The starting design was a 92-residue minibinder that sat with its second and third helices against a bacterial DUF1330 domain-containing protein.

Target sequence: MPAYWMARARINDPVEYKKYTDLVPDIIADHGGKVLARGGDYEIMEGPDHFHRFVVIEFPTLEAGVNCFKSDEYQKAAAHRRANGAGEVQTVVVESGDATV

Starting design: GIGHLSFDEAEVRRVYREAVAEAKASAKREGIREKSPDFRLDYVVRVHDWAEAEARRQGATEADLAELQQVFAEMYERGDFNVLLNFVRRLN

This is the structural model for those sequences.
């Protein structure tokens, strides 16, 4: 079943964050990820207005998305956004479908 | 404090225009939509890199550079070049 990598971010250090965003597209593609939304316009309809970059990526499976996040290459890229609080990020990988039925 | 630093406003405007032009060239090659937040991130980073190098040339401390970083983070968040210009004018 497909899964969705959903992330929201606040960029505190644009220089360090861009080092991360420059590396990530190839890593996502290598794990079969398909970008559905990344770095585009957004409207926050309710909740905190702290975050200002939003990403949705479809993966072929939950495991593929989780393995991408845990990969050495992704974690090396993510070090740029973690350094000195350069980015405040929540990332969730969620399985597709309606589990309430 | 950062008060010992100064930036020439005409040079800041020139650097901004060049950064936007370079980001446009990159966006065309990579298919990034101009007027997107990610397009804005590109030109903000280019201006930030220049400003940091200039600040270091003038003897900026790490505390000064952290203050400069906050200005560029706000410029990115608001998408407003006047954030940087107002900061430059406060230094002068």
């Amino acid at each position: 079943m497909p899964a969705y990598w959903m992330a929201r971010a606040r960029i505190n250090d644009p220089v360090e964050y861009k080092k991360y965003t420059d590396l990530v597209p190839d890593i996502i593609a290598d794990h079969g990820g398909k970008v559905l939304a990344r770095g585009g316009d957004y409207e926050i309809m309710e909740g905190p207005d702290h975050f200002h970059r939003f990403v949705v990526i479809e993966f072929p499976t939950l495991e593929a998305g989780v393995n991408c996040f845990k990969s050495d290459e992704y974690q090396k890229a993510a070090a740029h956004r973690r350094a000195n609080g350069a980015g405040e990020v929540q990332t969730v990988v969620v399985e597709s479908g309606d589990a309430t039925v | 404090g950062i008060g010992h630093l100064s930036f020439d406003e005409a040079e800041v405007r020139r650097v901004y225009r060049e950064a936007v032009a370079e980001a446009k060239a990159s966006a065309k090659r990579e298919g990034i939509r101009e007027k997107s937040p990610d397009f804005r991130l590109d030109y903000v980073v280019r201006v930030h890199d220049w400003a940091e190098a200039e600040a270091r040339r003038q003897g900026a401390t790490e505390a000064d550079l952290a203050e400069l970083q906050q200005v560029f983070a706000e410029m990115y968040e608001r998408g407003d070049f006047n954030v940087l210009l107002n900061f430059v004018r406060r230094l002068n």

All structures and binding effects described here were computed by a predictive model, and none was measured in a laboratory.

On binder helix 2, L41, V44, V45 and H48 covered a nonpolar patch formed by the target's I11, P14 and V15. Binder P37 and D38 met the target strand around G39, with D38 also forming a salt bridge to target R53. From helix 3, Q69 hydrogen-bonded to the backbone of target N12, Y76 rested against target I11 and H52, and E77 paired with target R10.

The first round tried Y76->I, and predicted affinity decreased. The tyrosine had lain against target I11 and H52, whereas the variant could not be placed reliably. A shorter, branched side chain probably could not cover the same surface as the ring.

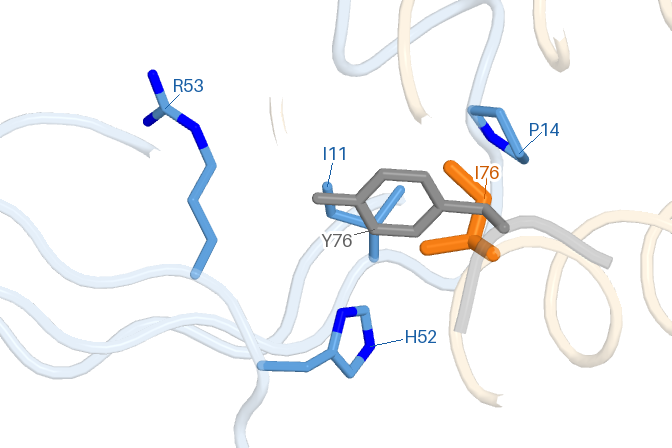
Binder swap Y76->I, with the old side chain gray, the new one orange, and target I11, P14, H52 and R53 blue. In every panel, a dashed line is a polar contact in that particular model; only those that persist from model to model count as bonds in the text.

With H48->K in round two, predicted affinity decreased sharply. Histidine had leaned on target V15, and with lysine the model found no convincing arrangement of the complex. A flexible, charged chain may be a poor partner for that small hydrophobic residue.

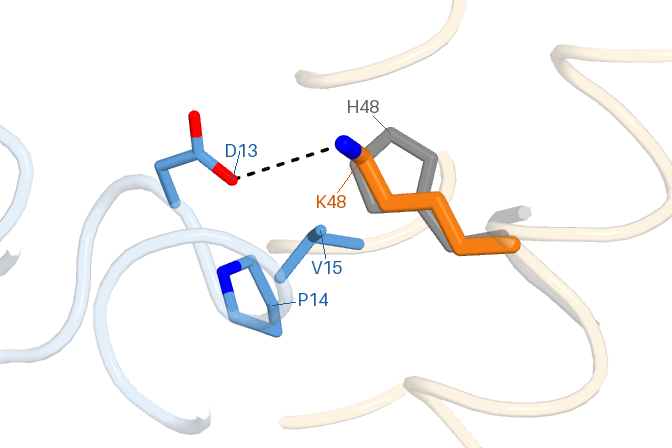
Binder swap H48->K near target D13, P14 and V15.

Round three combined V45->K, D49->W and Q69->S, giving a large decrease in predicted affinity. Binder V45 had nestled among target P14, V15 and K18, D49 had grazed V15, and Q69 had engaged target N12 and D13. No dependable pose remained. Putting lysine beside the target's K18 could be unfavorable, but the three effects cannot be separated.

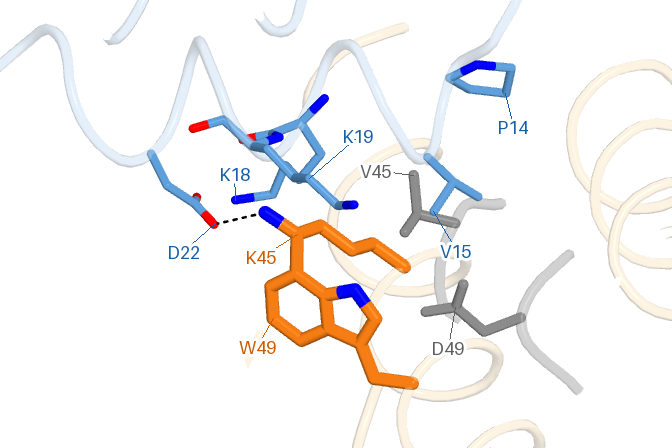
Binder swaps V45->K and D49->W beside target P14, V15, K18, K19 and D22.

A73->W came next, and predicted affinity decreased steeply. The alanine had sat against target N12, and the variant's placement was uncertain. Tryptophan may have been too bulky where helix 3 approached the target loop.

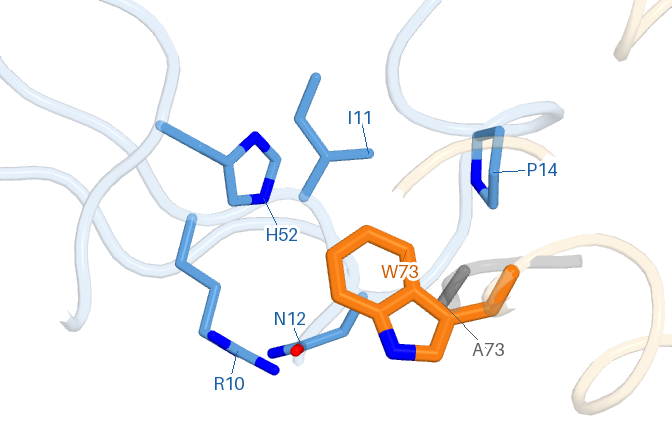
Binder swap A73->W among target R10, I11, N12, P14 and H52.

Round five made L41->M, and predicted affinity increased greatly. Leucine had touched target I11 and P14, while methionine reached Y17 and K18 on the target helix. Its longer, unbranched chain plausibly suited this surface by extending farther while staying nonpolar. Nearby contacts shifted too: binder R33 and S36 met target D41 and G40, respectively, as binder P37 left those residues and binder D42 left target K18. This variant became the running best.

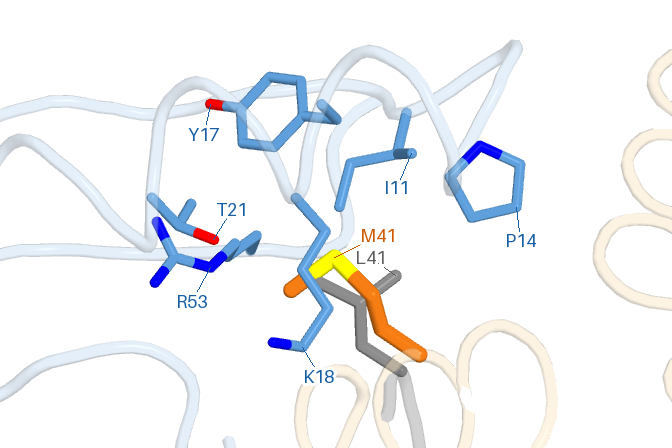
Binder swap L41->M with target I11, P14, Y17, K18 and T21.

On that background, R33->S increased predicted affinity. In this binder loop, arginine had simply rested against target D41, whereas serine made a hydrogen bond to it. A short hydroxyl-bearing side chain may have fitted the spacing better, despite arginine's complementary charge. The running best now carried M41 and S33.

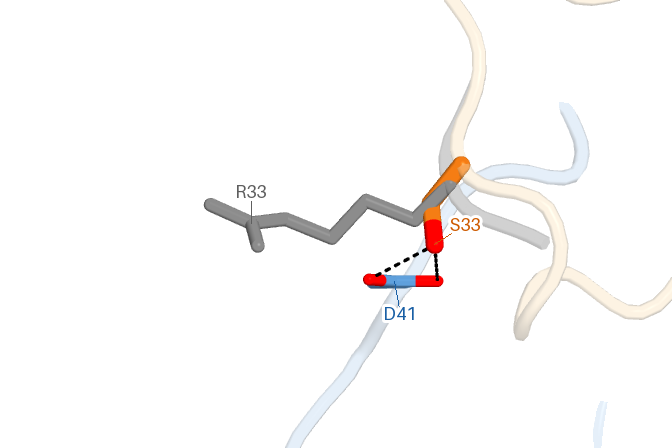
Binder swap R33->S next to target D41.

Round seven brought S36->A, Q69->F and F72->L together, and predicted affinity decreased markedly. Alanine still touched target G40 but lacked the serine's backbone hydrogen bond to target D41. Binder Q69, by now hydrogen-bonded to target D13 and E16, gave way to a phenylalanine with no stable contact, and position 72 lost its faint touch on target P14. Binder K35 gained contact with target D41, but S33 lost its bond there and binder V45 slipped off P14. The missing polar bonds may have contributed, though no single swap can be blamed.

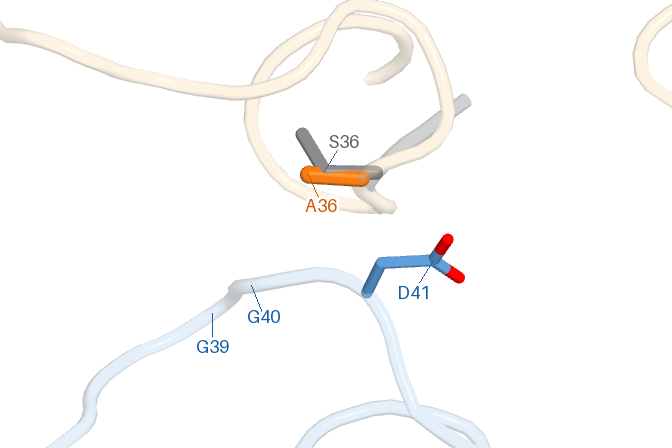
Binder swap S36->A alongside target G39, G40 and D41.

The next set, S36->Q, Y76->E and E77->N, caused a large decrease in predicted affinity. The original residues had held target G40 and D41, covered target I11 and P14, and paired with target R10, respectively. The variant had no trustworthy pose. Placing an acid on a nonpolar patch while removing a salt bridge could account for this.

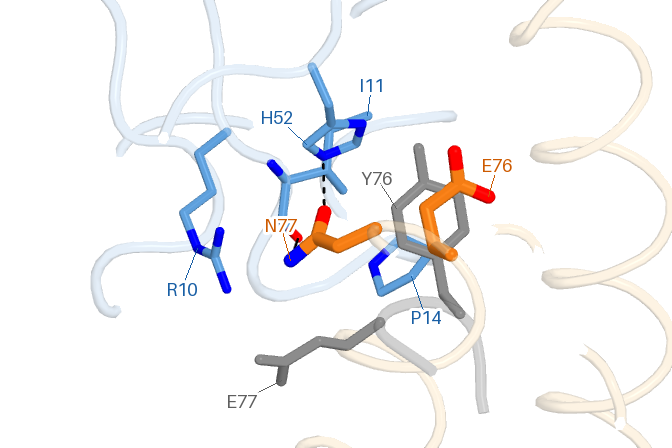
Binder swaps Y76->E and E77->N near target R10, I11, P14 and H52.

Round nine tested Y76->R alone, and predicted affinity decreased strongly. With tyrosine gone from target I11 and P14, the model could not settle on a binding mode. As in the isoleucine variant, the broad ring was missing, and arginine's length was apparently no substitute.

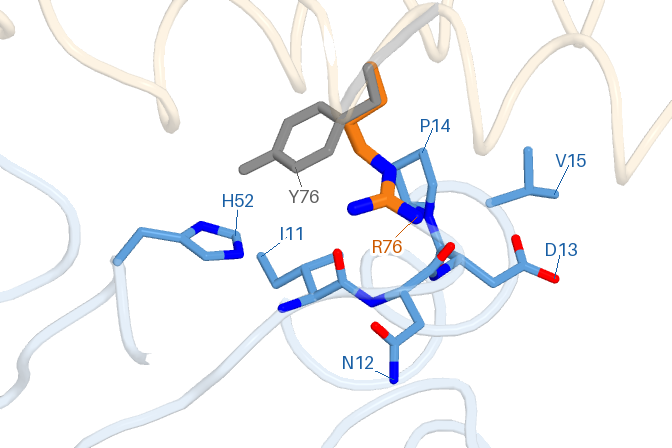
Binder swap Y76->R, laid onto the earlier design's pose, with target I11 through V15 and H52.

After A73->I in round ten, predicted affinity was essentially unchanged. Alanine had only skimmed target N12, D13 and P14 in the running best. Isoleucine pressed against D13, but binder Q69 stopped packing there, so gain and loss may have cancelled. The swap was not kept in this round.

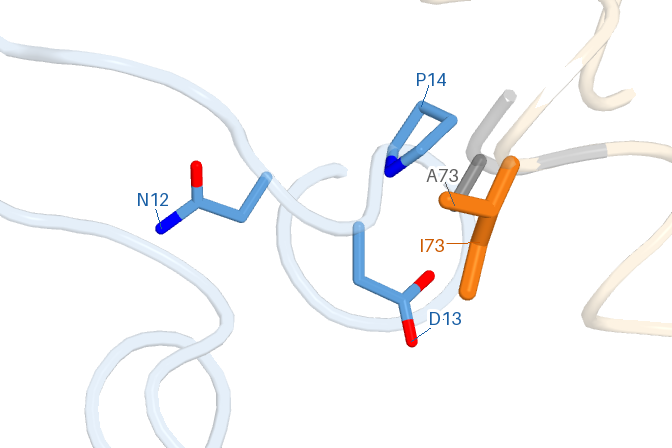
Binder swap A73->I beside target N12, D13 and P14.

H48->I followed, and predicted affinity decreased substantially. Isoleucine still touched target V15, as histidine had, but binder Q69 lost its hydrogen bond to target D13 and its packing against D13 and V15. Together with the lysine result, this suggests that histidine's particular shape helped seat the neighboring interface. Preserving a residue's own contact does not guarantee that others survive.

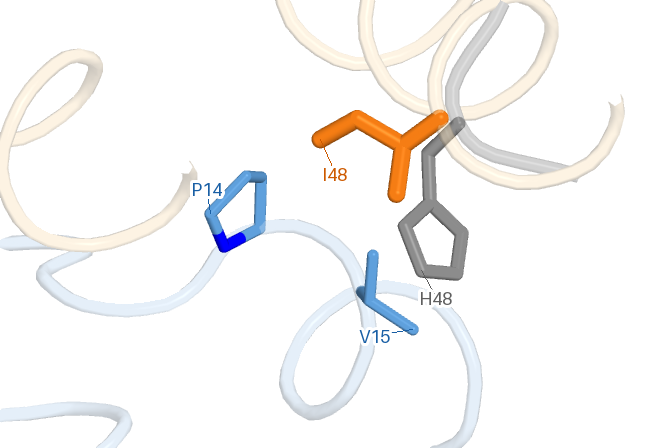
Binder swap H48->I with target P14 and V15.

In round twelve, Q70->V, Y76->R and E77->H greatly decreased predicted affinity. Binder Q70 had brushed target D13, Y76 had covered target I11 and P14, and E77 had paired with target R10. The new complex could not be modelled with confidence. Since Y76->R had been damaging alone, the result said little about its two companions.

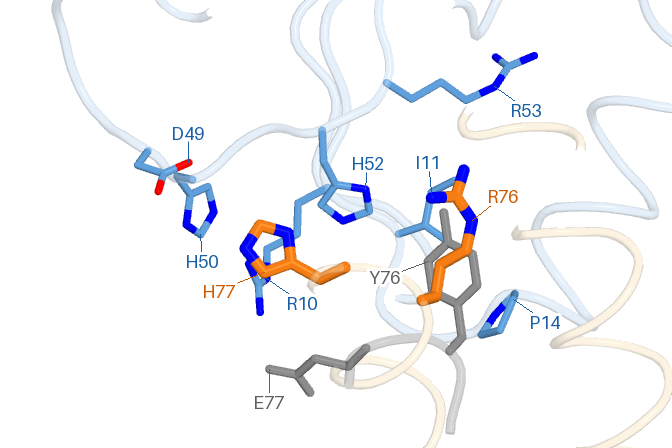
Binder swaps Y76->R and E77->H near target R10, I11, P14 and H52.

Round thirteen isolated Q69->S, which decreased predicted affinity. Glutamine had hydrogen-bonded to target D13 and E16 and touched target V15, while serine made no lasting contact. Although polar, it was probably too short to reach the two acids.

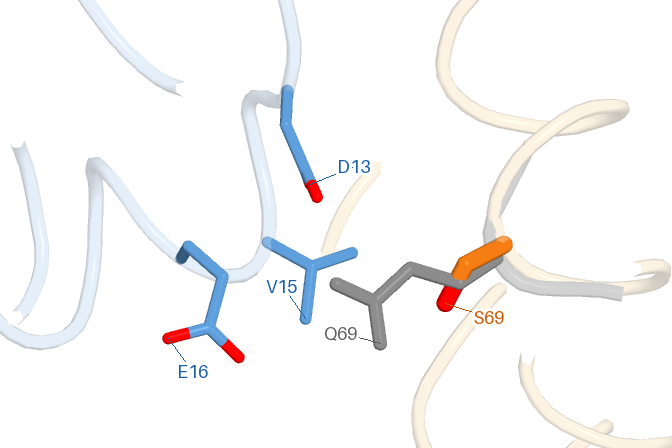
Binder swap Q69->S with target D13, V15 and E16.

Round fourteen joined P37->Q, Q69->R and A73->I, and predicted affinity increased. Arginine replaced glutamine's hydrogen bonds with salt bridges to target D13 and E16 and lay against V15 and E16, a chemically reasonable match for this acidic spot. Binder position 37 moved from target G39 and R53 to H52, and I73 made firmer contact with target D13 than alanine had.

The binder loop also rearranged. S33 gained a backbone hydrogen bond to target G39, which binder D38 lost, and touched target G40, while S36 traded target G40 and D41 for G39. The salt bridges are an appealing explanation, since A73->I alone had been neutral, but neither of the other swaps was tested separately. All three entered the running best.

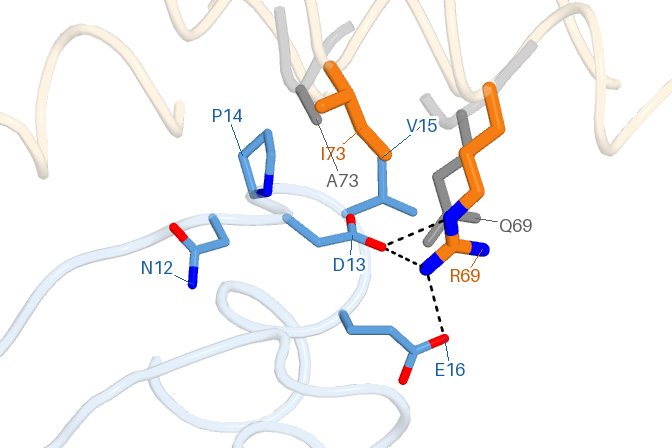
Binder swaps Q69->R and A73->I beside target N12 through E16.

With Y76->L in round fifteen, predicted affinity decreased sharply. Leucine kept the tyrosine's contacts with target I11 and P14, so the local contacts did not explain the drop. Farther away, binder Q37 gained hydrogen bonds to the backbone of target G39 and H52, while binder S33 lost its hold on target G39, G40 and D41. The ring may have helped orient the whole binder.

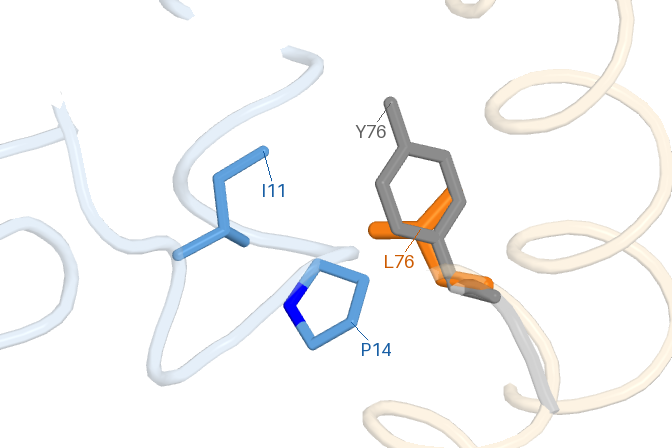
Binder swap Y76->L at target I11 and P14, with the old binder laid onto the new pose.

Round sixteen applied E30->D, D42->S and V45->L, and predicted affinity decreased by a wide margin. Binder E30 and D42 had made only glancing contact with target R38 and K18, respectively, whereas V45 had fitted against target P14 and K18. No reliable pose emerged. Leucine might have crowded that site, but position 45 was never changed alone.

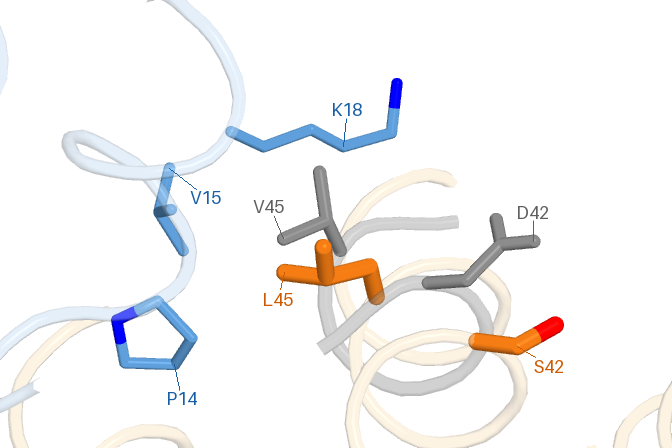
Binder swaps V45->L and D42->S near target P14, V15 and K18.

The best design overall came from round fourteen and carried R33->S, P37->Q, L41->M, Q69->R and A73->I. Its predicted affinity was far higher than that of the starting design, and its interface was modelled with confidence.

Final design: GIGHLSFDEAEVRRVYREAVAEAKASAKREGISEKSQDFRMDYVVRVHDWAEAEARRQGATEADLAELRQVFIEMYERGDFNVLLNFVRRLN

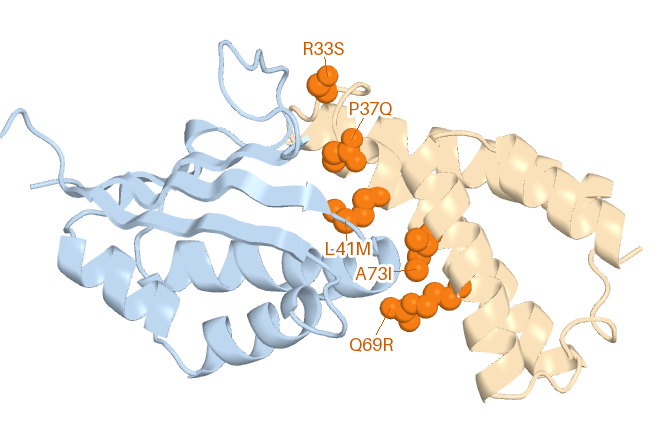
The final complex, with the target pale blue, the binder pale orange, and side chains that differ from the start as orange spheres.

Against this target, the predictions favored a closely fitted, largely nonpolar center. Binder position 41 did best with a long, flexible methionine, which in the final design touched target I11, P14, Y17, K18 and T21. Around it, the aromatic Y76 covered target I11 and P14, the ring of H48 met target V15, and the compact V45 sat against target P14 and K18.

At the edges, the predictions favored a small hydrogen-bonding residue at binder position 33 for target D41. The best design also kept an acid at 38 for target R53 and placed a long, positive side chain at 69 for target D13 and E16, although neither contribution was isolated. They argued against replacing binder Y76 with aliphatic or charged residues, exchanging H48 for lysine or isoleucine, shortening position 69 to serine, or putting tryptophan at 73, where alanine and isoleucine were both accommodated.